Biochemist: The target is a bacterial acylphosphatase: MKAIRLTISGRVQNVGYRRWFENQANKLGVKGYVKNLDTGDVEALVIGEETTLNILIEHGYIGPLRAEVQNIQQKEIVQFIEYTDFKMLR

The starting binder is a nanobody: EVQLVESGGGLVQPGGSLTLSCAASGFTIINIVLAWYRQAPGKKRELVAFIKSETFSRYMDSVKGRFTISRDNAKNSVYLQMNSLRAEDTAVYYCAAHDEEGNISSWGQGTLVTVSS

Computed backbone of the complex, before any changes:
């Protein structure tokens, strides 16, 4: 189990990205959250097996049709609280 | 009948170039995300590049500056220009279509690229 905090930049708010991300994470069994930041970025905490997280991040560069992801910054989190699901947050 | 057919693979020396083509039939590519993936022997299939529009395409770091994805809407085709090829680019290359929800809806059969002396 690994936890990574993602900061996703580009045209990523108001294009369906959080809902898309939530759906993908749930299909893959990834736990955590996704939310909009006041900066215009999207933040996600993703918890799961490393290979599964890499798949989610890879697809995260594509996203839904209207999104235009410029960058995904990754920071591994060594100390994290276990999550039982994946949720889109406010 | 939706189909994606790749072509253009072959044997090439390191530093050489190849152009891969992906012809789509049964749908129009104009509002579809098209991507190239590759799978080296014993490795997992990985994203190489994708194109969403004439003004938005993206490349994985391993191929940036060497590969160019493009499309021709009139020919309903997508291309991958591969320059400065390296041994590690050896793989079967697959064309894929992603639907509006980001799911892969179609795969091509693949075309083999071998980079070797």
């Amino acid at each position: 189990m690994k936890a990574i905090r993602l900061t996703i930049s580009g045209r990523v708010q108001n294009v369906g990205y959080r809902r898309w991300f939530e759906n993908q994470a749930n299909k893959l069994g990834v736990k955590g959250y996704v939310k909009n930041l006041d900066t215009g970025d999207v933040e996600a905490l993703v918890i799961g097996e490393e290979t599964t997280l890499n798949i989610l991040i890879e697809h995260g560069y594509i996203g839904p049709l209207r999104a235009e992801v410029q960058n995904i910054q990754q920071k591994e989190i060594v100390q994290f609280i276990e999550y039982t699901d994946f949720k889109m947050l406010r | 009948e939706v189909q994606l057919v790749e072509s253009g693979g072959g044997l090439v020396q390191p530093g050489g170039s190849l152009t891969l083509s992906c012809a789509a039939s049964g749908f129009t590519i104009i509002n579809i995300v098209l991507a190239w993936y590759r799978q080296a022997p014993g490795k997992k299939r990985e994203l190489v590049a994708f194109i969403k529009s004439e003004t938005f395409s993206r490349y994985m770091d391993s191929v940036k500056g060497r590969f160019t994805i493009s499309r021709d809407n009139a020919k309903n085709s997508v291309y991958l220009q591969m320059n400065s090829l390296r041994a590690e680019d050896t793989a079967v290359y697959y064309c894929a279509a992603h639907d509006e929800e980001g799911n892969i809806s179609s795969w091509g059969q693949g075309t083999l690229v071998t980079v070797s002396s």

Where do they meet?

Structural biologist: Mainly on the target's helical residues E58, Y61 and I62 and the following loop, G63 to E68, with W20, N23 and Q24 on another helix alongside. The nanobody's CDR2 lies against Y61, I62 and that loop, while CDR3 reaches L65 and the W20 helix. Numbering is sequential along each chain, not by antibody convention. All structures and binding effects here are computed predictions, not measurements.

Biochemist: What does the first trial, V33I/E100R/E101D, do?

Structural biologist: It is predicted to be advantageous, and all three changes carry forward. In CDR1, V33 only grazes the target's I62 and L65, whereas the larger isoleucine rests against both. In CDR3, R100 keeps the backbone-to-backbone hydrogen bond with L65 and adds packing there, while D101 retains a backbone bond to target W20. Binder R58 loses its packing against target Y61. Better coverage of hydrophobic side chains may explain the gain, but no change is isolated.

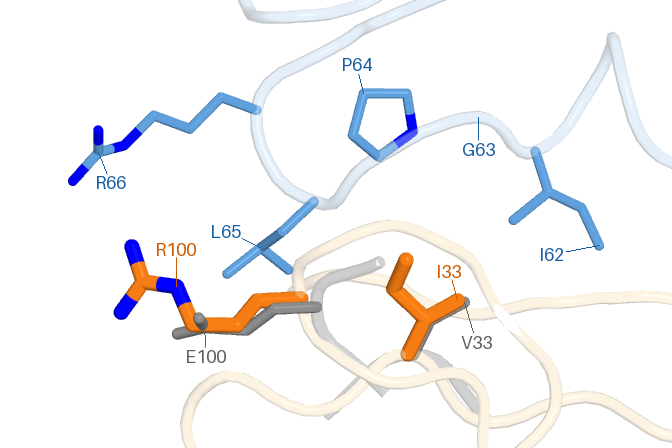
V33I and E100R beside target I62 to R66, with old side chains gray, new ones orange and target residues blue. The close-ups each come from a single predicted structure, whose polar contacts are dashed; a bond that most other predictions lack is treated as absent in the text.

Biochemist: What about N31S/F50L/D101W?

Structural biologist: That variant is predicted to bind more weakly, so it is dropped. In CDR2, F50 spans the target's Y61 and I62, but leucine reaches only I62. Binder H98 gains packing against I62 as K52 loses it, while positions 31 and 101 keep their contacts. Losing the broad aromatic ring is a plausible cause.

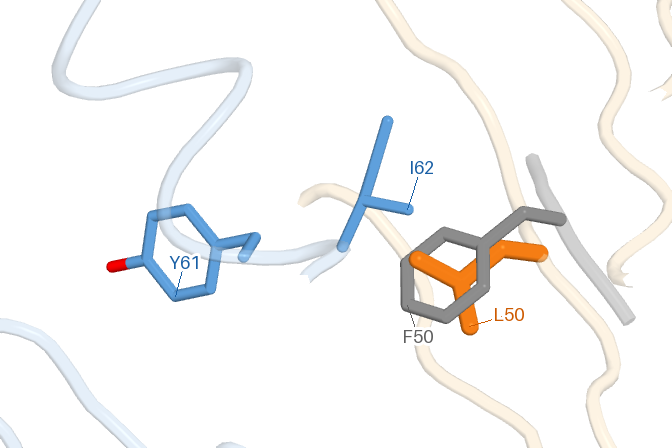
F50L beside target Y61 and I62.

Biochemist: And F56H?

Structural biologist: The modelled interface improves, making this the best design so far. Both rings at this CDR2 position lie against the target's E68, and polar histidine probably suits an acidic neighbour better. Elsewhere, binder R58 regains target Y61 and binder H98 settles against I62, although D101 loses its backbone bond to target W20.

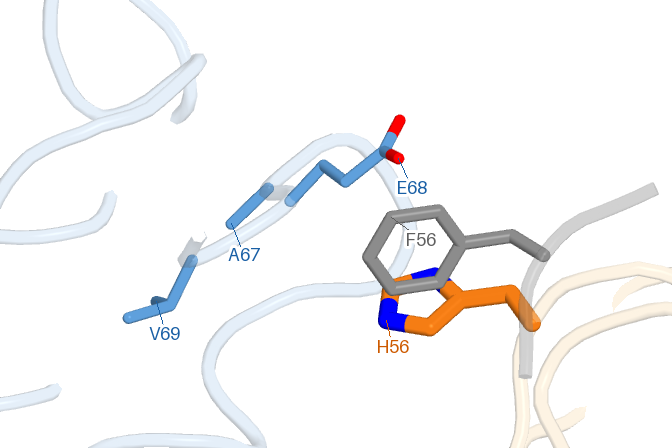
F56H beside target A67, E68 and V69.

Biochemist: How does R58L/D101Y compare with that design?

Structural biologist: It is expected to be a much weaker binder and is set aside. Leucine in CDR2 meets the target's Y61 as arginine does, and tyrosine, like aspartate, only skims target W20 and P64. Binder M60 even gains contact with target E58. These contacts don't explain the loss.

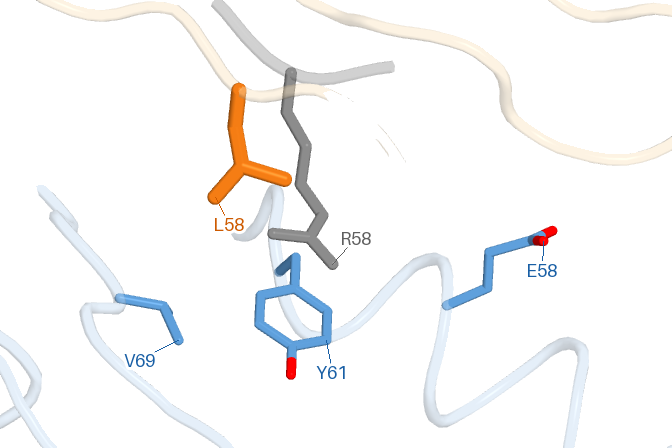
R58L beside target E58, Y61 and V69.

Biochemist: What happens with K52L/D101F/N103W?

Structural biologist: The combination is predicted to be severely damaging and is discarded. No reliable pose emerges, so only the old contacts can be described. K52 in CDR2 hydrogen-bonds to the target backbone at I62, P64 and A67, and N103 in CDR3 bonds to target N23. Lysine's amino group suits backbone carbonyls, and a leucine side chain offers them no donor. That is a likely cause, though the other changes may contribute.

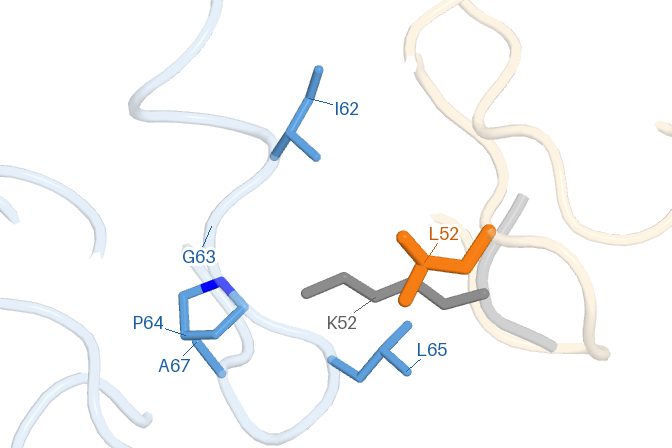
K52L beside target I62, P64 and A67.

Biochemist: How does D101E/G102A fare?

Structural biologist: The modelled interface deteriorates sharply, and neither change stays. E101 touches the target only lightly. A102 keeps glycine's backbone bond to target W20 and adds packing against W20 and P64, but binder R100 loses both its backbone bond and its packing with target L65. Perhaps even a methyl group moves CDR3 out of register.

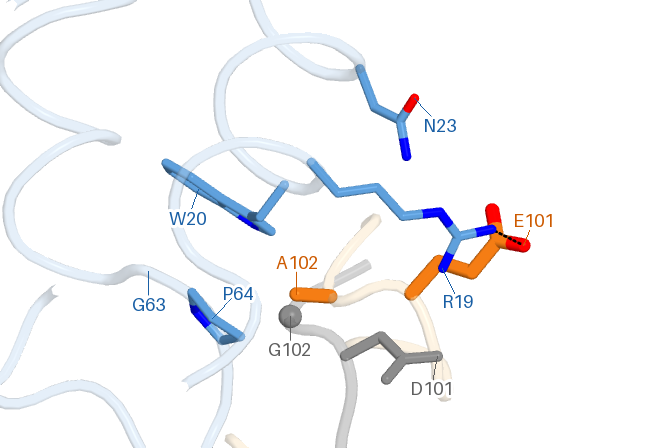
D101E and G102A beside target W20, N23 and P64.

Biochemist: And the trial with I33V/K52N/H56Y?

Structural biologist: It is predicted to bind far more weakly and is not kept. The binder cannot be placed with confidence. All three original residues engage the target: I33 at I62 and L65, K52 along the loop backbone, and H56 at E68. Asparagine can donate hydrogen bonds, but may be too short to replace lysine, and it lacks the charge.

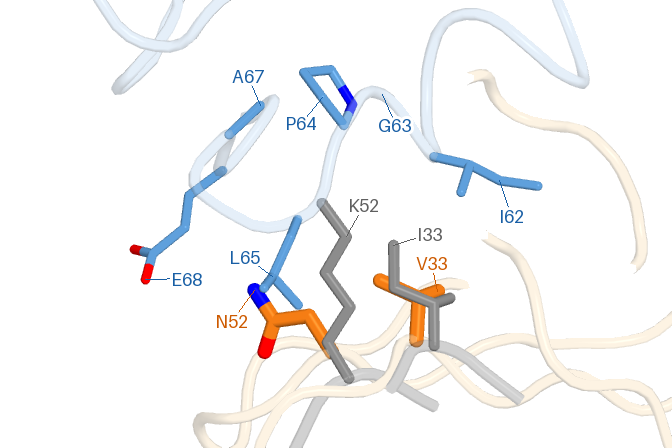
I33V and K52N beside target I62, P64, L65 and A67.

Biochemist: What does N31D do?

Structural biologist: It is predicted to be tolerated, with essentially no difference, so the best design so far keeps N31. Either residue at this CDR1 position merely brushes the target's L65, which suggests a peripheral spot where an added charge matters little.

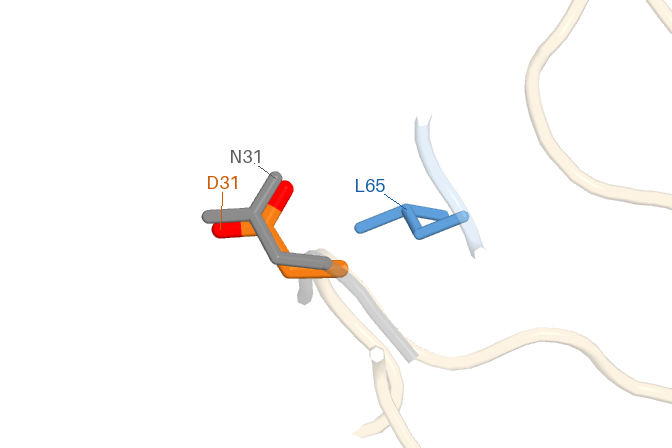
N31D beside target L65.

Biochemist: What about F50I/K52V?

Structural biologist: The pair is predicted to be very harmful and is dropped. There is no trustworthy pose from which to read new contacts. The changes remove both the ring covering target Y61 and I62 and the amino group bonding to the target backbone. Short, branched hydrocarbons presumably replace neither.

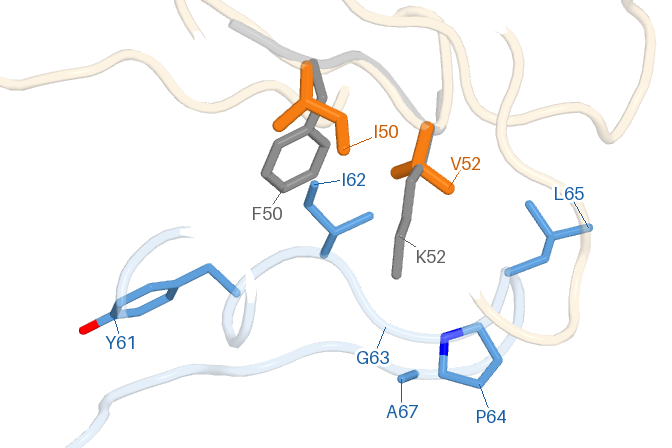
F50I and K52V, laid onto the earlier design's pose, beside target Y61, I62, P64 and A67.

Biochemist: And N31K/F50I/Y59R?

Structural biologist: This is expected to be a far weaker binder, so nothing carries forward. I50 keeps the target's I62 but loses Y61, just as leucine does. K31 still only grazes target L65. R59 in CDR2 makes a faint contact with target E58, where tyrosine has no steady partner, and binder M60 also meets E58. The missing ring is again a suspect, though it never changes alone.

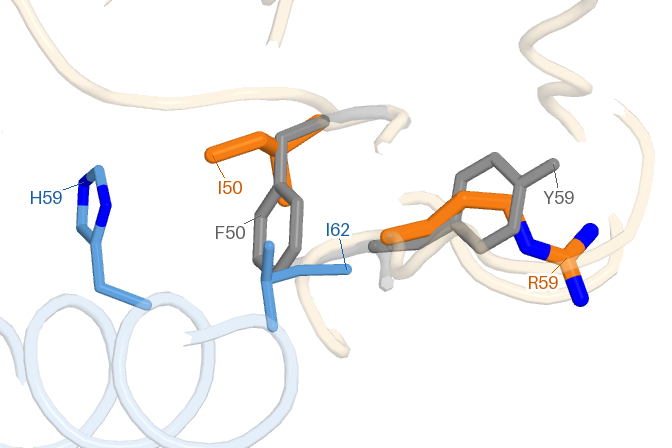
F50I and Y59R near target H59 and I62, with the old binder laid onto the new pose.

Biochemist: What comes of G102H?

Structural biologist: It is predicted to be strongly damaging, and glycine stays. Histidine preserves the backbone bond to target W20 and lies against W20, P64 and L65, while binder N103 gains a bond to target K27. Yet binder R100 loses its backbone bond and packing with L65, as in the alanine variant. The added contacts apparently cannot repay that loss.

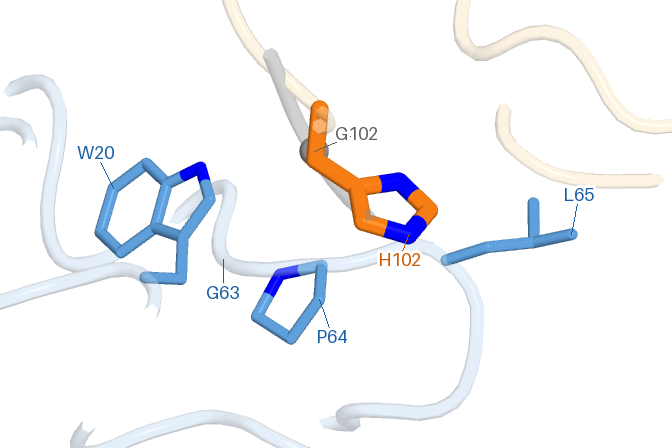
G102H beside target W20, P64 and L65.

Biochemist: And G102F?

Structural biologist: Much weaker binding is predicted, so it is also discarded. The ring rests against target W20, and the residue's backbone bond moves from W20 to Q24. Once more, binder R100 loses its hold on target L65. Together, these single changes suggest that CDR3 needs glycine's small size or backbone freedom to sit against the target loop.

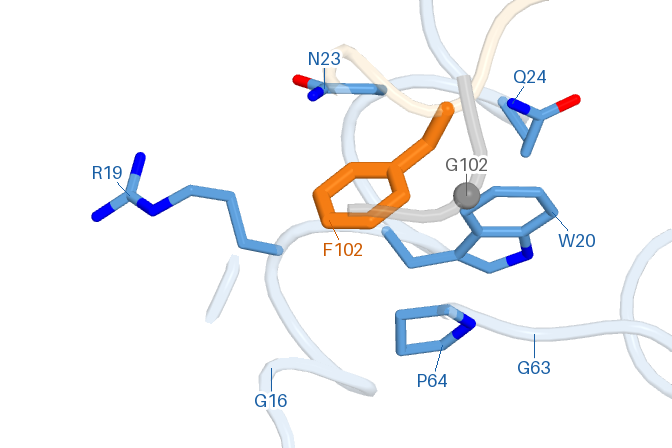
G102F beside target W20, Q24 and P64.

Biochemist: How does R58P/G102P turn out?

Structural biologist: The modelled interface deteriorates greatly, and the pair is dropped. P58 gives up target Y61 and finds no steady partner, while P102 trades the W20 bond for a glancing touch on target K27. The pose shifts, separating binder H56 from target E68 and breaking R100's backbone bond with target L65. Proline restricts the backbone and lacks an amide hydrogen, so it could distort either CDR.

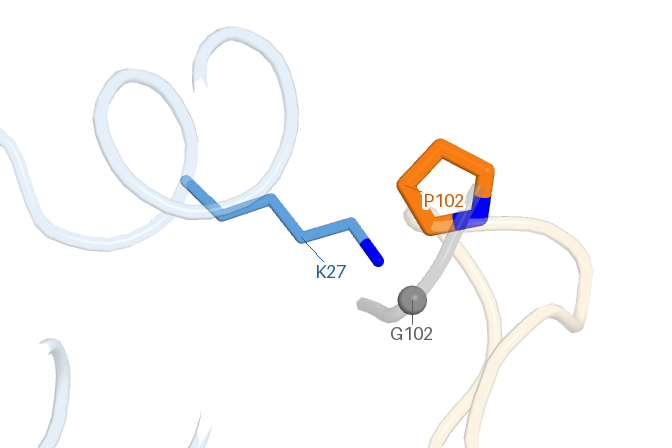
G102P near target K27, with the old binder laid onto the new pose.

Biochemist: What about K52I/R58I/D101L?

Structural biologist: That set is predicted to be highly damaging and is not adopted. No dependable pose is found. Isoleucine cannot reproduce K52's side-chain bonds to the target backbone, and the arginine facing target Y61 goes too. Every variant so far lacking K52 has an uncertain pose, which implicates the lysine, although each includes other changes.

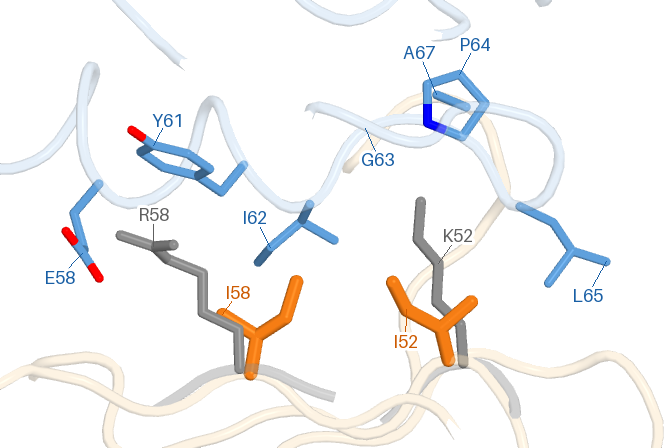
K52I and R58I, laid onto the earlier design's pose, beside target Y61, I62, P64 and A67.

Biochemist: What does R58Q do?

Structural biologist: The variant is predicted to bind more weakly, so arginine remains. Glutamine exchanges packing against target Y61 for a hydrogen bond to the backbone of target V69. In CDR3, R100 loses its packing against target L65, and G102 its bond to target W20. Arginine may help seat the whole binder in a way that a new polar bond does not.

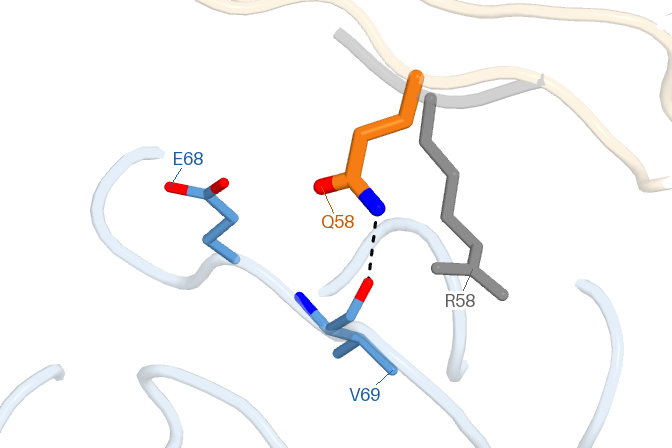
R58Q beside target E68 and V69, with the old binder laid onto the new pose.

Biochemist: And R58L/N103V?

Structural biologist: It is expected to be a much weaker binder and is left behind. L58 still meets target Y61, but V103 loses the hydrogen bond to target N23 and only skims Q24 and K27. The backbone bond to target W20 passes from binder G102 to D101. The lost N23 bond may matter, and both leucine variants hint that touching Y61 is not all R58 provides.

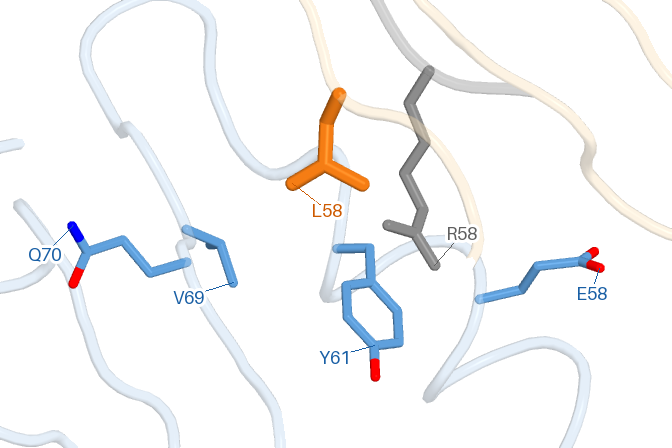
R58L beside target E58, Y61, V69 and Q70.

Biochemist: How does H56P/R58N fare?

Structural biologist: It is predicted to be markedly harmful, and neither change is kept. P56 loses target E68, and N58 leaves Y61 for a faint contact with target V69. Binder H98 also comes off target I62, and R100 loses its bond and packing with L65, although N103 gains a bond to target K27. Disturbing CDR2 seems to unsettle CDR3 as well.

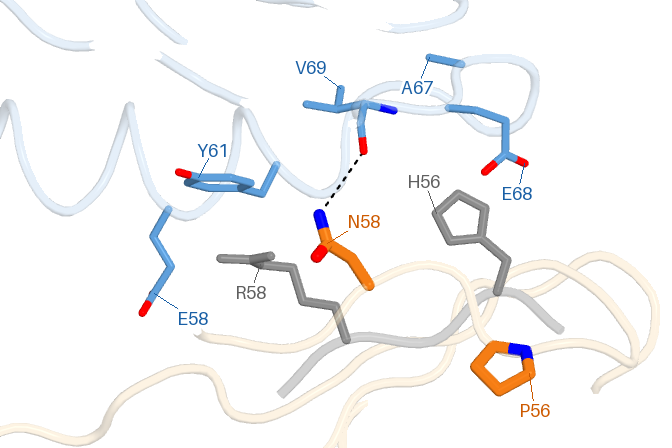
H56P and R58N beside target Y61, E68 and V69.

Biochemist: And H56G/R58N?

Structural biologist: Again the modelled interface deteriorates badly, and the best design so far stands. Neither new residue holds a steady contact, so their packing against target E68 and Y61 is gone. Binder K44 gains contact with target T51, and binder D101 and N103 gain bonds to W20 and K27 respectively, but these apparently cannot replace the CDR2 contacts.

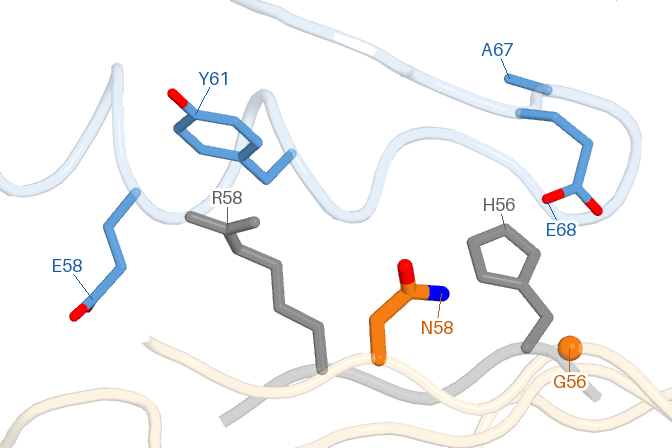
H56G and R58N beside target E58, Y61, A67 and E68.

Biochemist: What happens with I32S/R100E?

Structural biologist: This variant is predicted to bind more tightly, and both changes are kept. In CDR1, I32 has no steady target contact, while serine lightly touches the target's L65. E100 preserves arginine's backbone bond and packing with L65, so the contacts hardly explain the gain. Position 100 returns to its starting residue, which suggests that positive charge there is not essential.

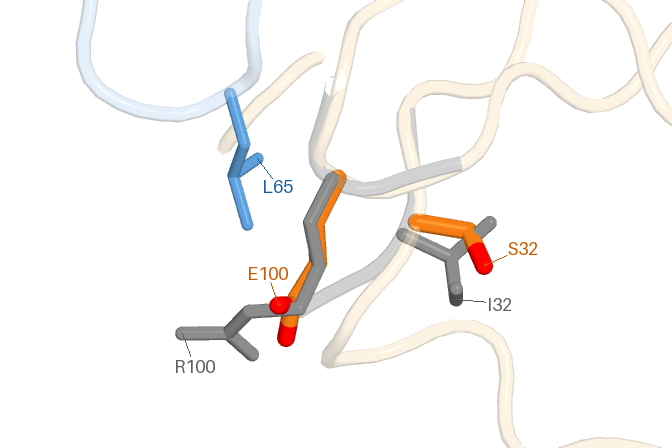
I32S and R100E beside target L65.

Biochemist: Which design is best overall?

Structural biologist: That one, carrying I32S/V33I/F56H/E101D relative to the start: EVQLVESGGGLVQPGGSLTLSCAASGFTIINSILAWYRQAPGKKRELVAFIKSETHSRYMDSVKGRFTISRDNAKNSVYLQMNSLRAEDTAVYYCAAHDEDGNISSWGQGTLVTVSS

It is expected to be a much stronger binder than the starting nanobody, and its interface is predicted with confidence.

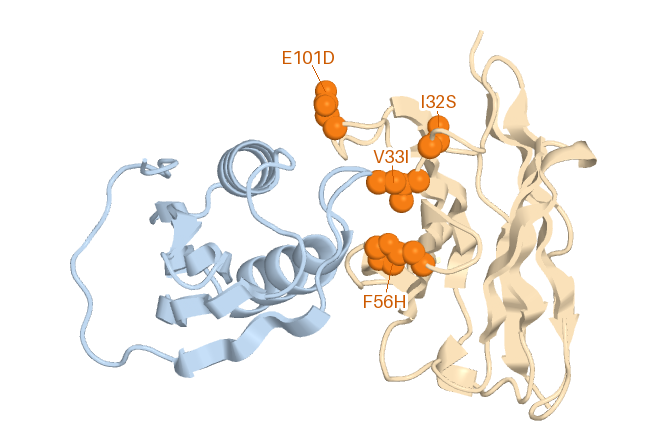
The final complex, with the target pale blue, the binder pale orange and the I32S/V33I/F56H/E101D side chains as orange spheres.

Biochemist: So what does this target want from a binder?

Structural biologist: The predictions favor covering its Y61, I62 and L65 while hydrogen-bonding to the neighbouring backbone. On the binder, that means an aromatic F50 across Y61 and I62, a hydrophobic I33 bridging I62 and L65, and H98 against I62. Framework K44 and L47 extend the contact along the target helix. K52 supplies a long, charged donor for the backbone of target I62, P64 and A67, although the evidence for positions 33, 50 and 52 comes from combined changes.

Single changes favor histidine over phenylalanine at binder position 56, beside target E68, arginine over glutamine at 58, against target Y61, and glycine at 102, beside target W20. Binder position 100 accepts either charge while pairing its backbone with target L65, and polar N103 bonds to target N23.

The predictions argue against replacing K52, trading F50 for an aliphatic residue, shortening R58, putting proline or glycine at 56, or adding a side chain at 102. Extra contacts near the target's W20 appear to be a poor exchange for the backbone bond with its L65.